This site on a bacterial transcriptional regulator poses a mixed chemical problem. Greasy side chains lie among charged ones, next to strands whose backbone can take hydrogen bonds, so a binder must cover the nonpolar surface while satisfying the polar groups it buries. Our binder is a nanobody, numbered sequentially along its chain. Every structure and binding effect described here is computed, with none measured.

Target: MKAIIEVKRRGSVFNPARKQIAEAGRGRTPDYRLSFESARTLFAELTPARLDLLNTLRGLGPSSVYALAKAAGRNYSNVHTDIARLTELGLVDRNEDDTVEVKFNAVEIRMALEQAA

Starting nanobody: QVQLVESGGGPVEAGGSLRLSCAASGRTLSNYNVAWFRQAPGKEREFLSVLFAVPGATSIADSVKGRFTMSRDPAKITVYLQMNGLKPEDTAVYYCAAASGGEFGGSNLEKYMEDWGQGTQVTVSS

The two are predicted to dock like this:
Amino acid sequence: MKAIIEVKRRGSVFNPARKQIAEAGRGRTPDYRLSFESARTLFAELTPARLDLLNTLRGLGPSSVYALAKAAGRNYSNVHTDIARLTELGLVDRNEDDTVEVKFNAVEIRMALEQAA
Amino acid sequence: QVQLVESGGGPVEAGGSLRLSCAASGRTLSNYNVAWFRQAPGKEREFLSVLFAVPGATSIADSVKGRFTMSRDPAKITVYLQMNGLKPEDTAVYYCAAASGGEFGGSNLEKYMEDWGQGTQVTVSS
């Protein structure tokens, strides 16, 4: 399962039948799709530090925020803030025992560019 | 804590479009994550889409990507679900739900919703 993080493209022509047929034919678990209205808003939320934190947490498995901060070599309060935001965006899961984890095996950031003139 | 009201459901022919609305009584939804779910007869409730309180962030289920879109009016009073290319399989009761901040994992979205609307019926005829 991947997290696919996209920048929205306004005015796209809707073509659902062709895309749906291709996706349905694969038979796999759906990816998590998170969309931002611009690259500016995307990278304001998904800073290099926060992206690195996702990777560190993935490698640890379910962990306390304290253990994660130690593993990342970062200030606990800042890691706590970053994890809270990543959890709100659905990129981190919080378990009933208050550990946090990343269930994705990859993060892909995508931005469709304009057609060349 | 927040009373949500859905509207815009009804009968529609296959291939048609509907726009559902979700509004809170007497207040904005600007500080809320607002999500749409649906439940077809005999099936479990299915997550469709969420508009995060985080500006400009949304998530949408693969099953409706490219057909359904969420938006919010400029005053942030009403949240919409635009549904295009409707199929008989989209027949269900559609619910909006809201949560003020907090944890929001894909597999646990329904668990973290604080307030739910009563639902609006969408019926797609072939």

Mutations are always in the nanobody. Each mutant is compared with the parent sequence, the best design so far.

## Mutant 1

Problem: What does E103I+G106H do in CDR3?

Solution: It is expected to enhance affinity and becomes the parent sequence. Position 103 gives up a salt bridge with target R94 and only brushes target T87 and E88. Where glycine grazed target D93, H106 lies against target M1, Y32, G90 and F104, hydrogen-bonding with G90 and D93. Nanobody N108 also gains a bond to the target R94 backbone, while nanobody R67 leaves target F14. Histidine plausibly fills an empty space, though neither mutation is tested alone.

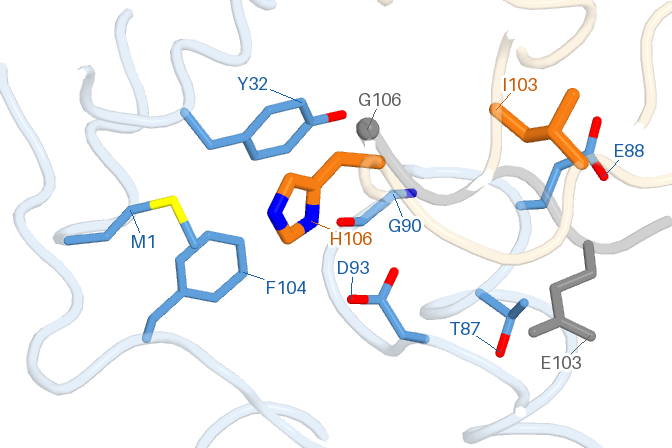
E103I+G106H near target Y32, E88, G90 and D93, with old side chains gray, new ones orange and target residues blue. The close-ups each come from a single predicted structure, whose polar contacts are dashed; a bond that most other predictions lack is treated as absent in the text.

## Mutant 2

Problem: How does G56N, in CDR2, fare?

Solution: It underperforms badly in silico, with no reliable binding pose. In the parent sequence, G56 bonds backbone to backbone with target E37. That approach may leave no room for a side chain, or may need glycine's conformational freedom.

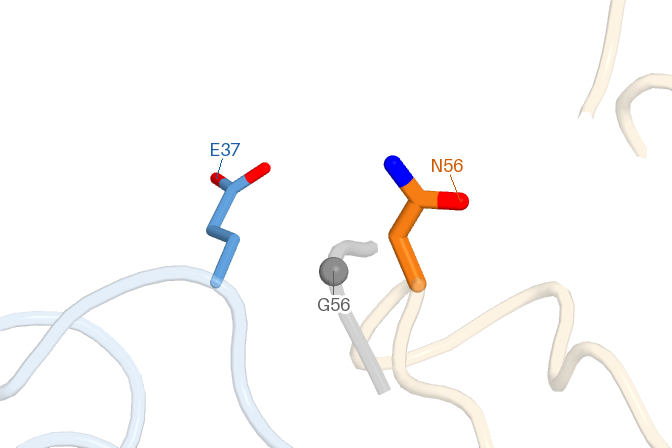
G56N laid onto the earlier pose, beside target E37.

## Mutant 3

Problem: What follows from F104W+L109M in CDR3?

Solution: This is a better predicted binder, and both mutations carry forward. Like the phenylalanine, W104 rests on target R94 and shares a backbone hydrogen bond with it. Position 109 makes no lasting contact before or after. The larger ring might cover arginine better, but the unchanged contacts do not explain the gain.

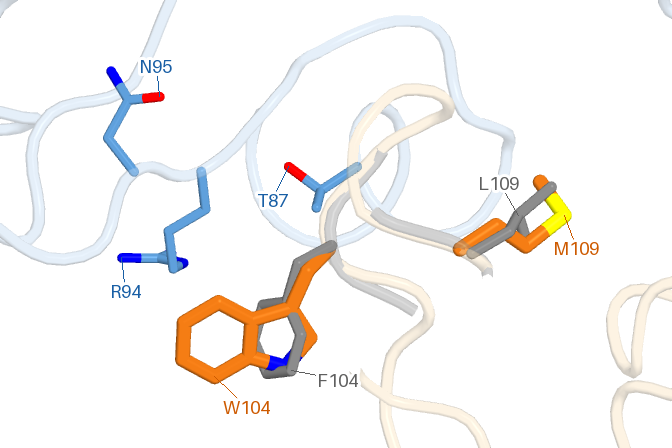
F104W+L109M with target T87, R94 and N95.

## Mutant 4

Problem: How does CDR2 respond to F52L+S59E?

Solution: Affinity is expected to fall sharply, and no convincing complex emerges. Parent F52 nestles against target L34, E88 and L89, while S59 touches target Y32 and bonds to the R33 backbone. Leucine offers less surface and glutamate adds length and charge, so either could be responsible.

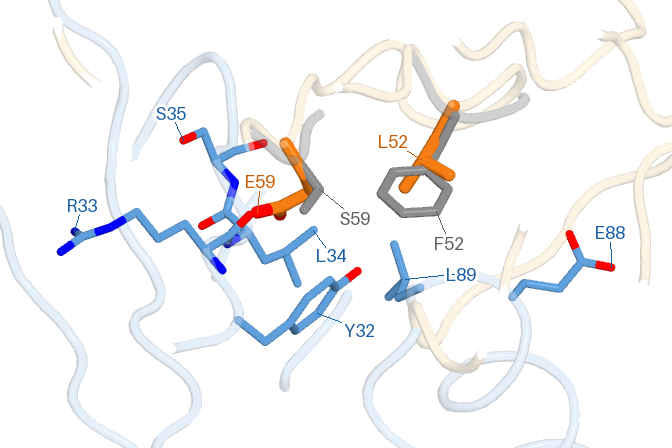
F52L+S59E laid onto the earlier pose, among target Y32, R33, L34, E88 and L89.

## Mutant 5

Problem: What does N108Y change in CDR3?

Solution: It outperforms in silico and is the new parent sequence. Asparagine bonded to the target R94 backbone. Tyrosine instead lies across target D93 and R94 and hydrogen-bonds to N95. This mutation comes alone and earns the credit, probably because a ring with a polar tip adds packing while still bonding.

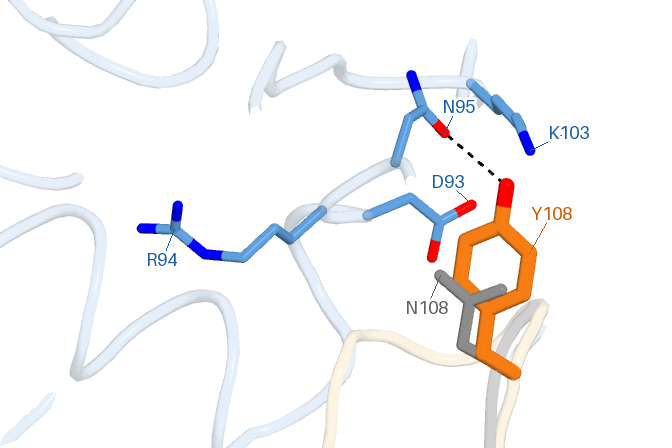
N108Y beside target D93, R94 and N95.

## Mutant 6

Problem: How does F52I+T58S compare in CDR2?

Solution: It is a much poorer predicted binder. I52 keeps target L89 but loses L34 and E88. S58 retains threonine's backbone pairing with target S35 and trades packing against target K8 for a hydrogen bond. Elsewhere, nanobody D62 and K65 gain polar links to target Q20 and E6, but nanobody N84 and G105 lose target F14 and T87. The new bonds apparently cannot replace what is lost.

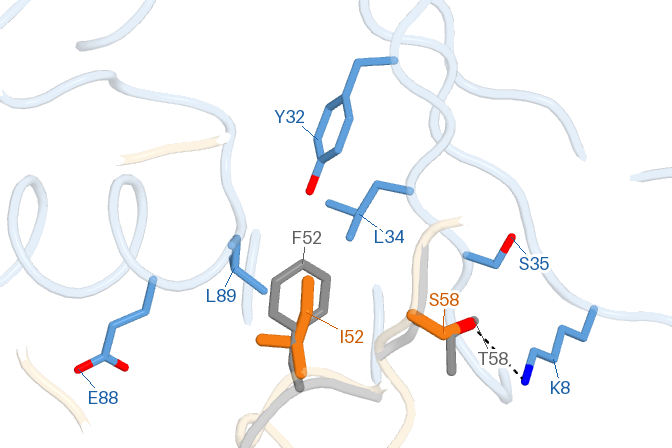
F52I+T58S with target K8, L34, S35, E88 and L89.

## Mutant 7

Problem: What comes of G56A+S59D in CDR2?

Solution: The mutant underperforms severely in silico and finds no dependable pose. Alanine adds a methyl where glycine meets target E37. Aspartate puts a charge where serine bonds to the target R33 backbone. Either could disturb the fit along this strand.

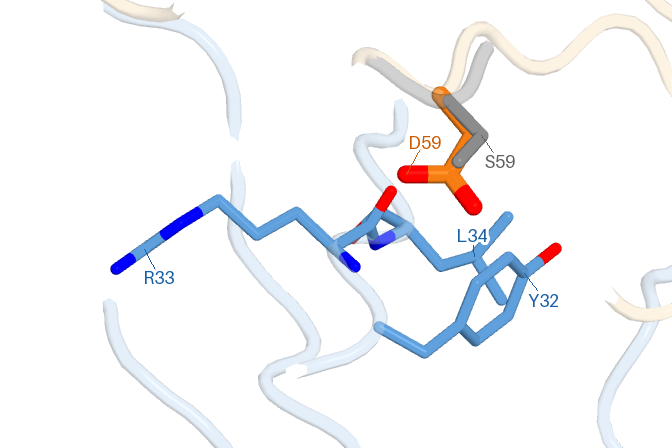
S59D laid onto the earlier pose, near target Y32, R33 and L34.

## Mutant 8

Problem: How does CDR3 take G105K+S107Q?

Solution: It is expected to reduce affinity greatly, and its placement is uncertain. Parent G105 pairs with the backbone of target T87, and S107 hydrogen-bonds to target D93 and K103. Longer side chains may push this closely fitted loop away.

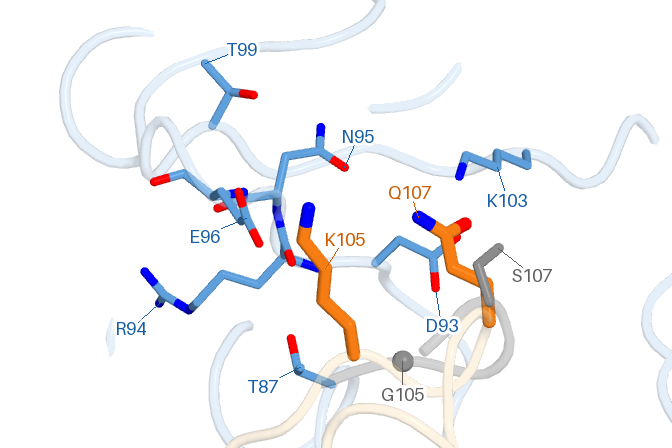
G105K+S107Q laid onto the earlier pose, near target T87, D93 and K103.

## Mutant 9

Problem: What is the effect of S59G+K111P, spanning CDR2 and CDR3?

Solution: A far poorer predicted binder results, without a trustworthy pose. Glycine removes the serine side chain beside target Y32 and R33. Proline removes the lysine that forms a salt bridge with target E96, and may also distort CDR3. Their costs cannot be separated.

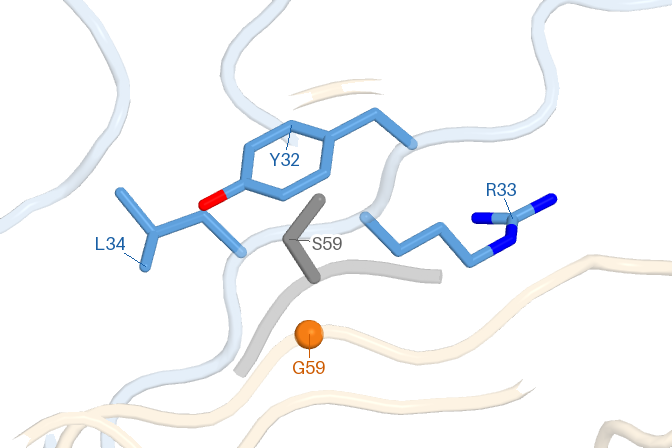
S59G near target Y32, R33 and L34.

## Mutant 10

Problem: What happens with F52S+G56S in CDR2?

Solution: In silico it underperforms by a wide margin and fails to dock convincingly. One serine replaces the ring covering target L34 and L89 with a small polar group. The other may crowd the approach to target E37.

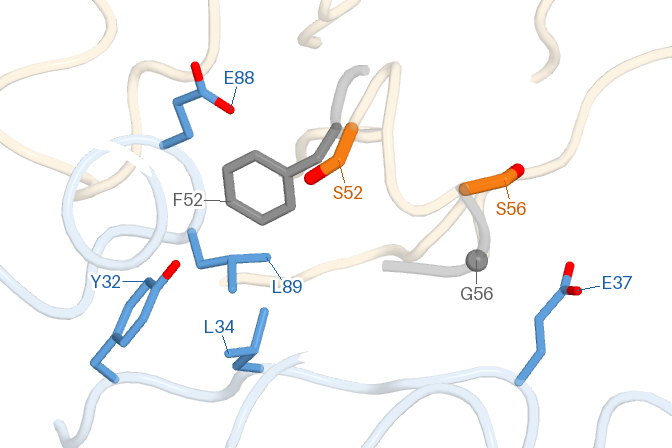
F52S+G56S laid onto the earlier pose, with target L34, E37, E88 and L89.

## Mutant 11

Problem: How does F52S+T58K perform in CDR2?

Solution: Expected affinity drops steeply, and the pose is unresolved. The ring against target L34 and L89 is again missing. Lysine also brings a positive charge to where threonine touched target K8, so repulsion may contribute.

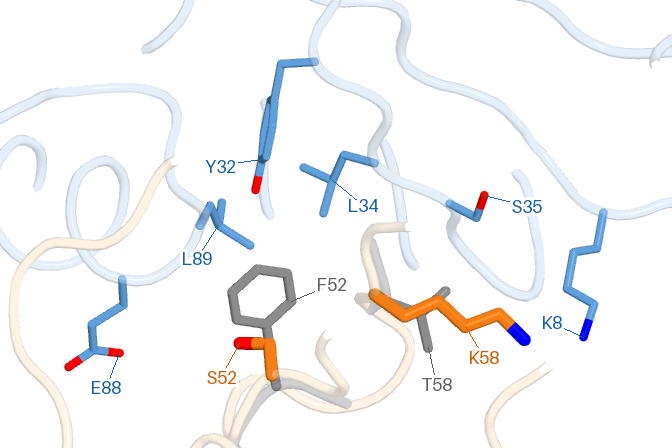
F52S+T58K with target K8, L34, S35 and L89.

## Mutant 12

Problem: What does T58W+S107T do across CDR2 and CDR3?

Solution: It is a poorer predicted binder, though it keeps a pose. W58 preserves the contacts with target K8 and S35 and reaches target R10, as nanobody L51 and T69 now do. T107 holds target D93 but loses K103. Nanobody K65 nears the like-charged target K8, while nanobody D62 loses its bond to target D31 and N84 leaves target F14. The added packing seems insufficient to offset these changes.

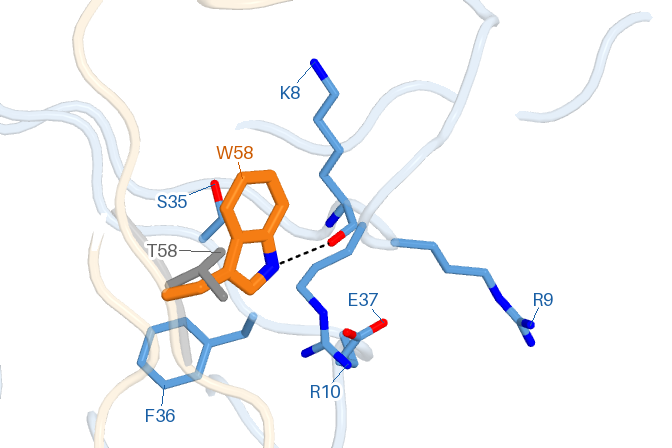
T58W near target K8, R10 and S35.

## Mutant 13

Problem: Where does F52Y+S107R, in CDR2 and CDR3, stand?

Solution: It underperforms heavily in silico, leaving no credible pose. Tyrosine adds a hydroxyl to the ring beside target L34 and L89. Arginine replaces the compact serine bonded to target D93 and K103, and might crowd the site or repel that lysine.

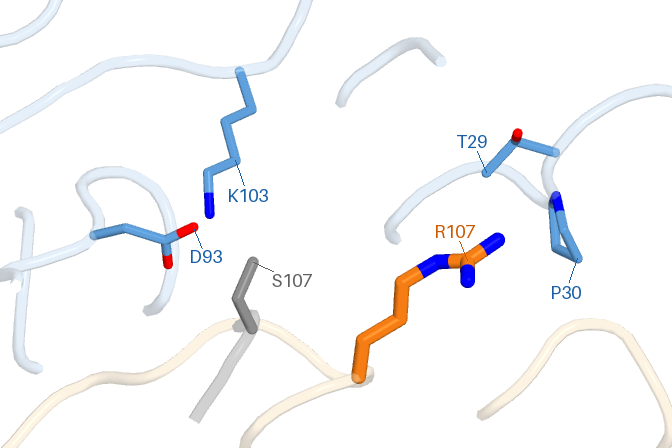
F52Y+S107R laid onto the earlier pose, showing S107R near target D93 and K103.

## Mutant 14

Problem: What does F52Y do alone?

Solution: It is expected to reduce affinity drastically, again with no settled pose. One hydroxyl therefore suffices, whatever S107R contributed before. The space against target L34, E88 and L89 seems to suit phenylalanine's exact size and nonpolar character, which would also explain the leucine, isoleucine and serine mutants.

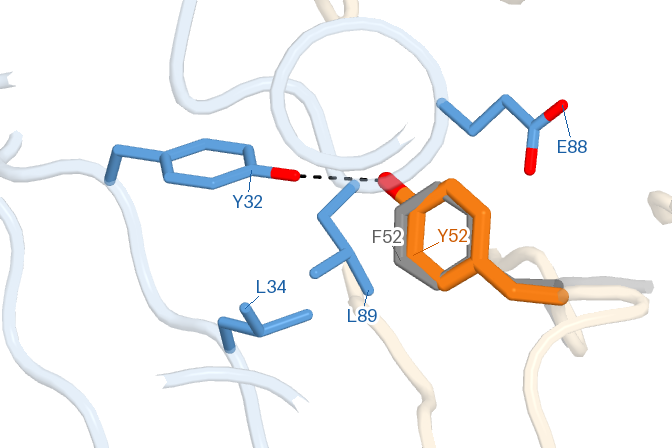
F52Y among target Y32, L34, E88 and L89.

## Mutant 15

Problem: How does S59G+Y108W, in CDR2 and CDR3, turn out?

Solution: This is a much poorer predicted binder whose position cannot be pinned down. Tryptophan lacks the hydroxyl likely to link Y108 to target N95. However, S59G again removes the serine beside target Y32 and R33, so tryptophan cannot be judged separately.

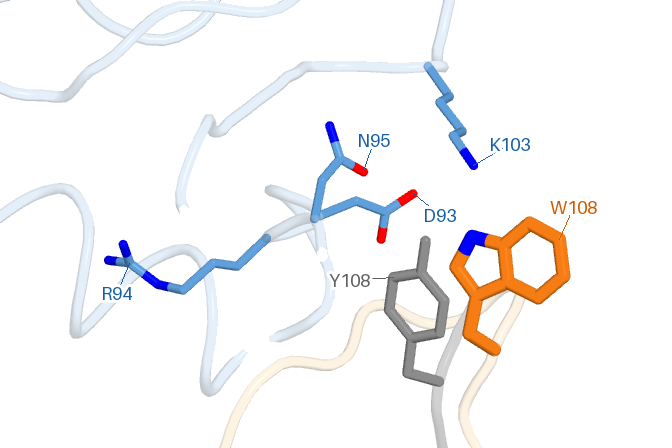
Y108W near target D93, R94 and N95.

## What the predictions favor

The best design is mutant 5, carrying E103I+F104W+G106H+N108Y+L109M. It far outperforms the starting nanobody in silico, although its modelled interface is only moderately certain.

Final nanobody: QVQLVESGGGPVEAGGSLRLSCAASGRTLSNYNVAWFRQAPGKEREFLSVLFAVPGATSIADSVKGRFTMSRDPAKITVYLQMNGLKPEDTAVYYCAAASGGIWGHSYMEKYMEDWGQGTQVTVSS

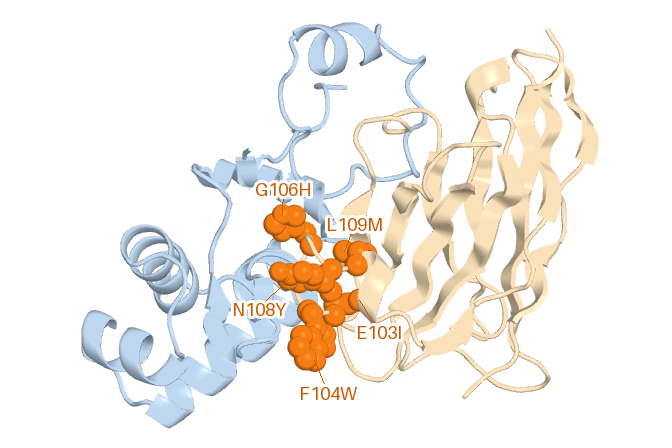
The final complex, with the target pale blue, the nanobody pale orange and side chains that differ from the start as orange spheres.

In CDR2, the predictions favor keeping phenylalanine at 52 against target L34 and L89, and glycine at 56 beside target E37. Small hydroxyl-bearing residues appear suitable at 58 and 59 along the target strand, although neither is changed alone.

In CDR3, they favor rings: tryptophan at 104 on target R94, histidine at 106 near target Y32 and G90, and tyrosine at 108 reaching target N95. Only the tyrosine's benefit is isolated. The best design also keeps G105 and S107 compact for hydrogen bonding, and K111 paired with target E96.

The clearest changes to avoid are a hydroxyl on the nanobody's F52 ring and asparagine at 56. Paired mutations also argue, less directly, against smaller residues at 52, any side chain at 56, charge at 58 or 59, glycine at 59, and extra bulk at 58, 105 or 107.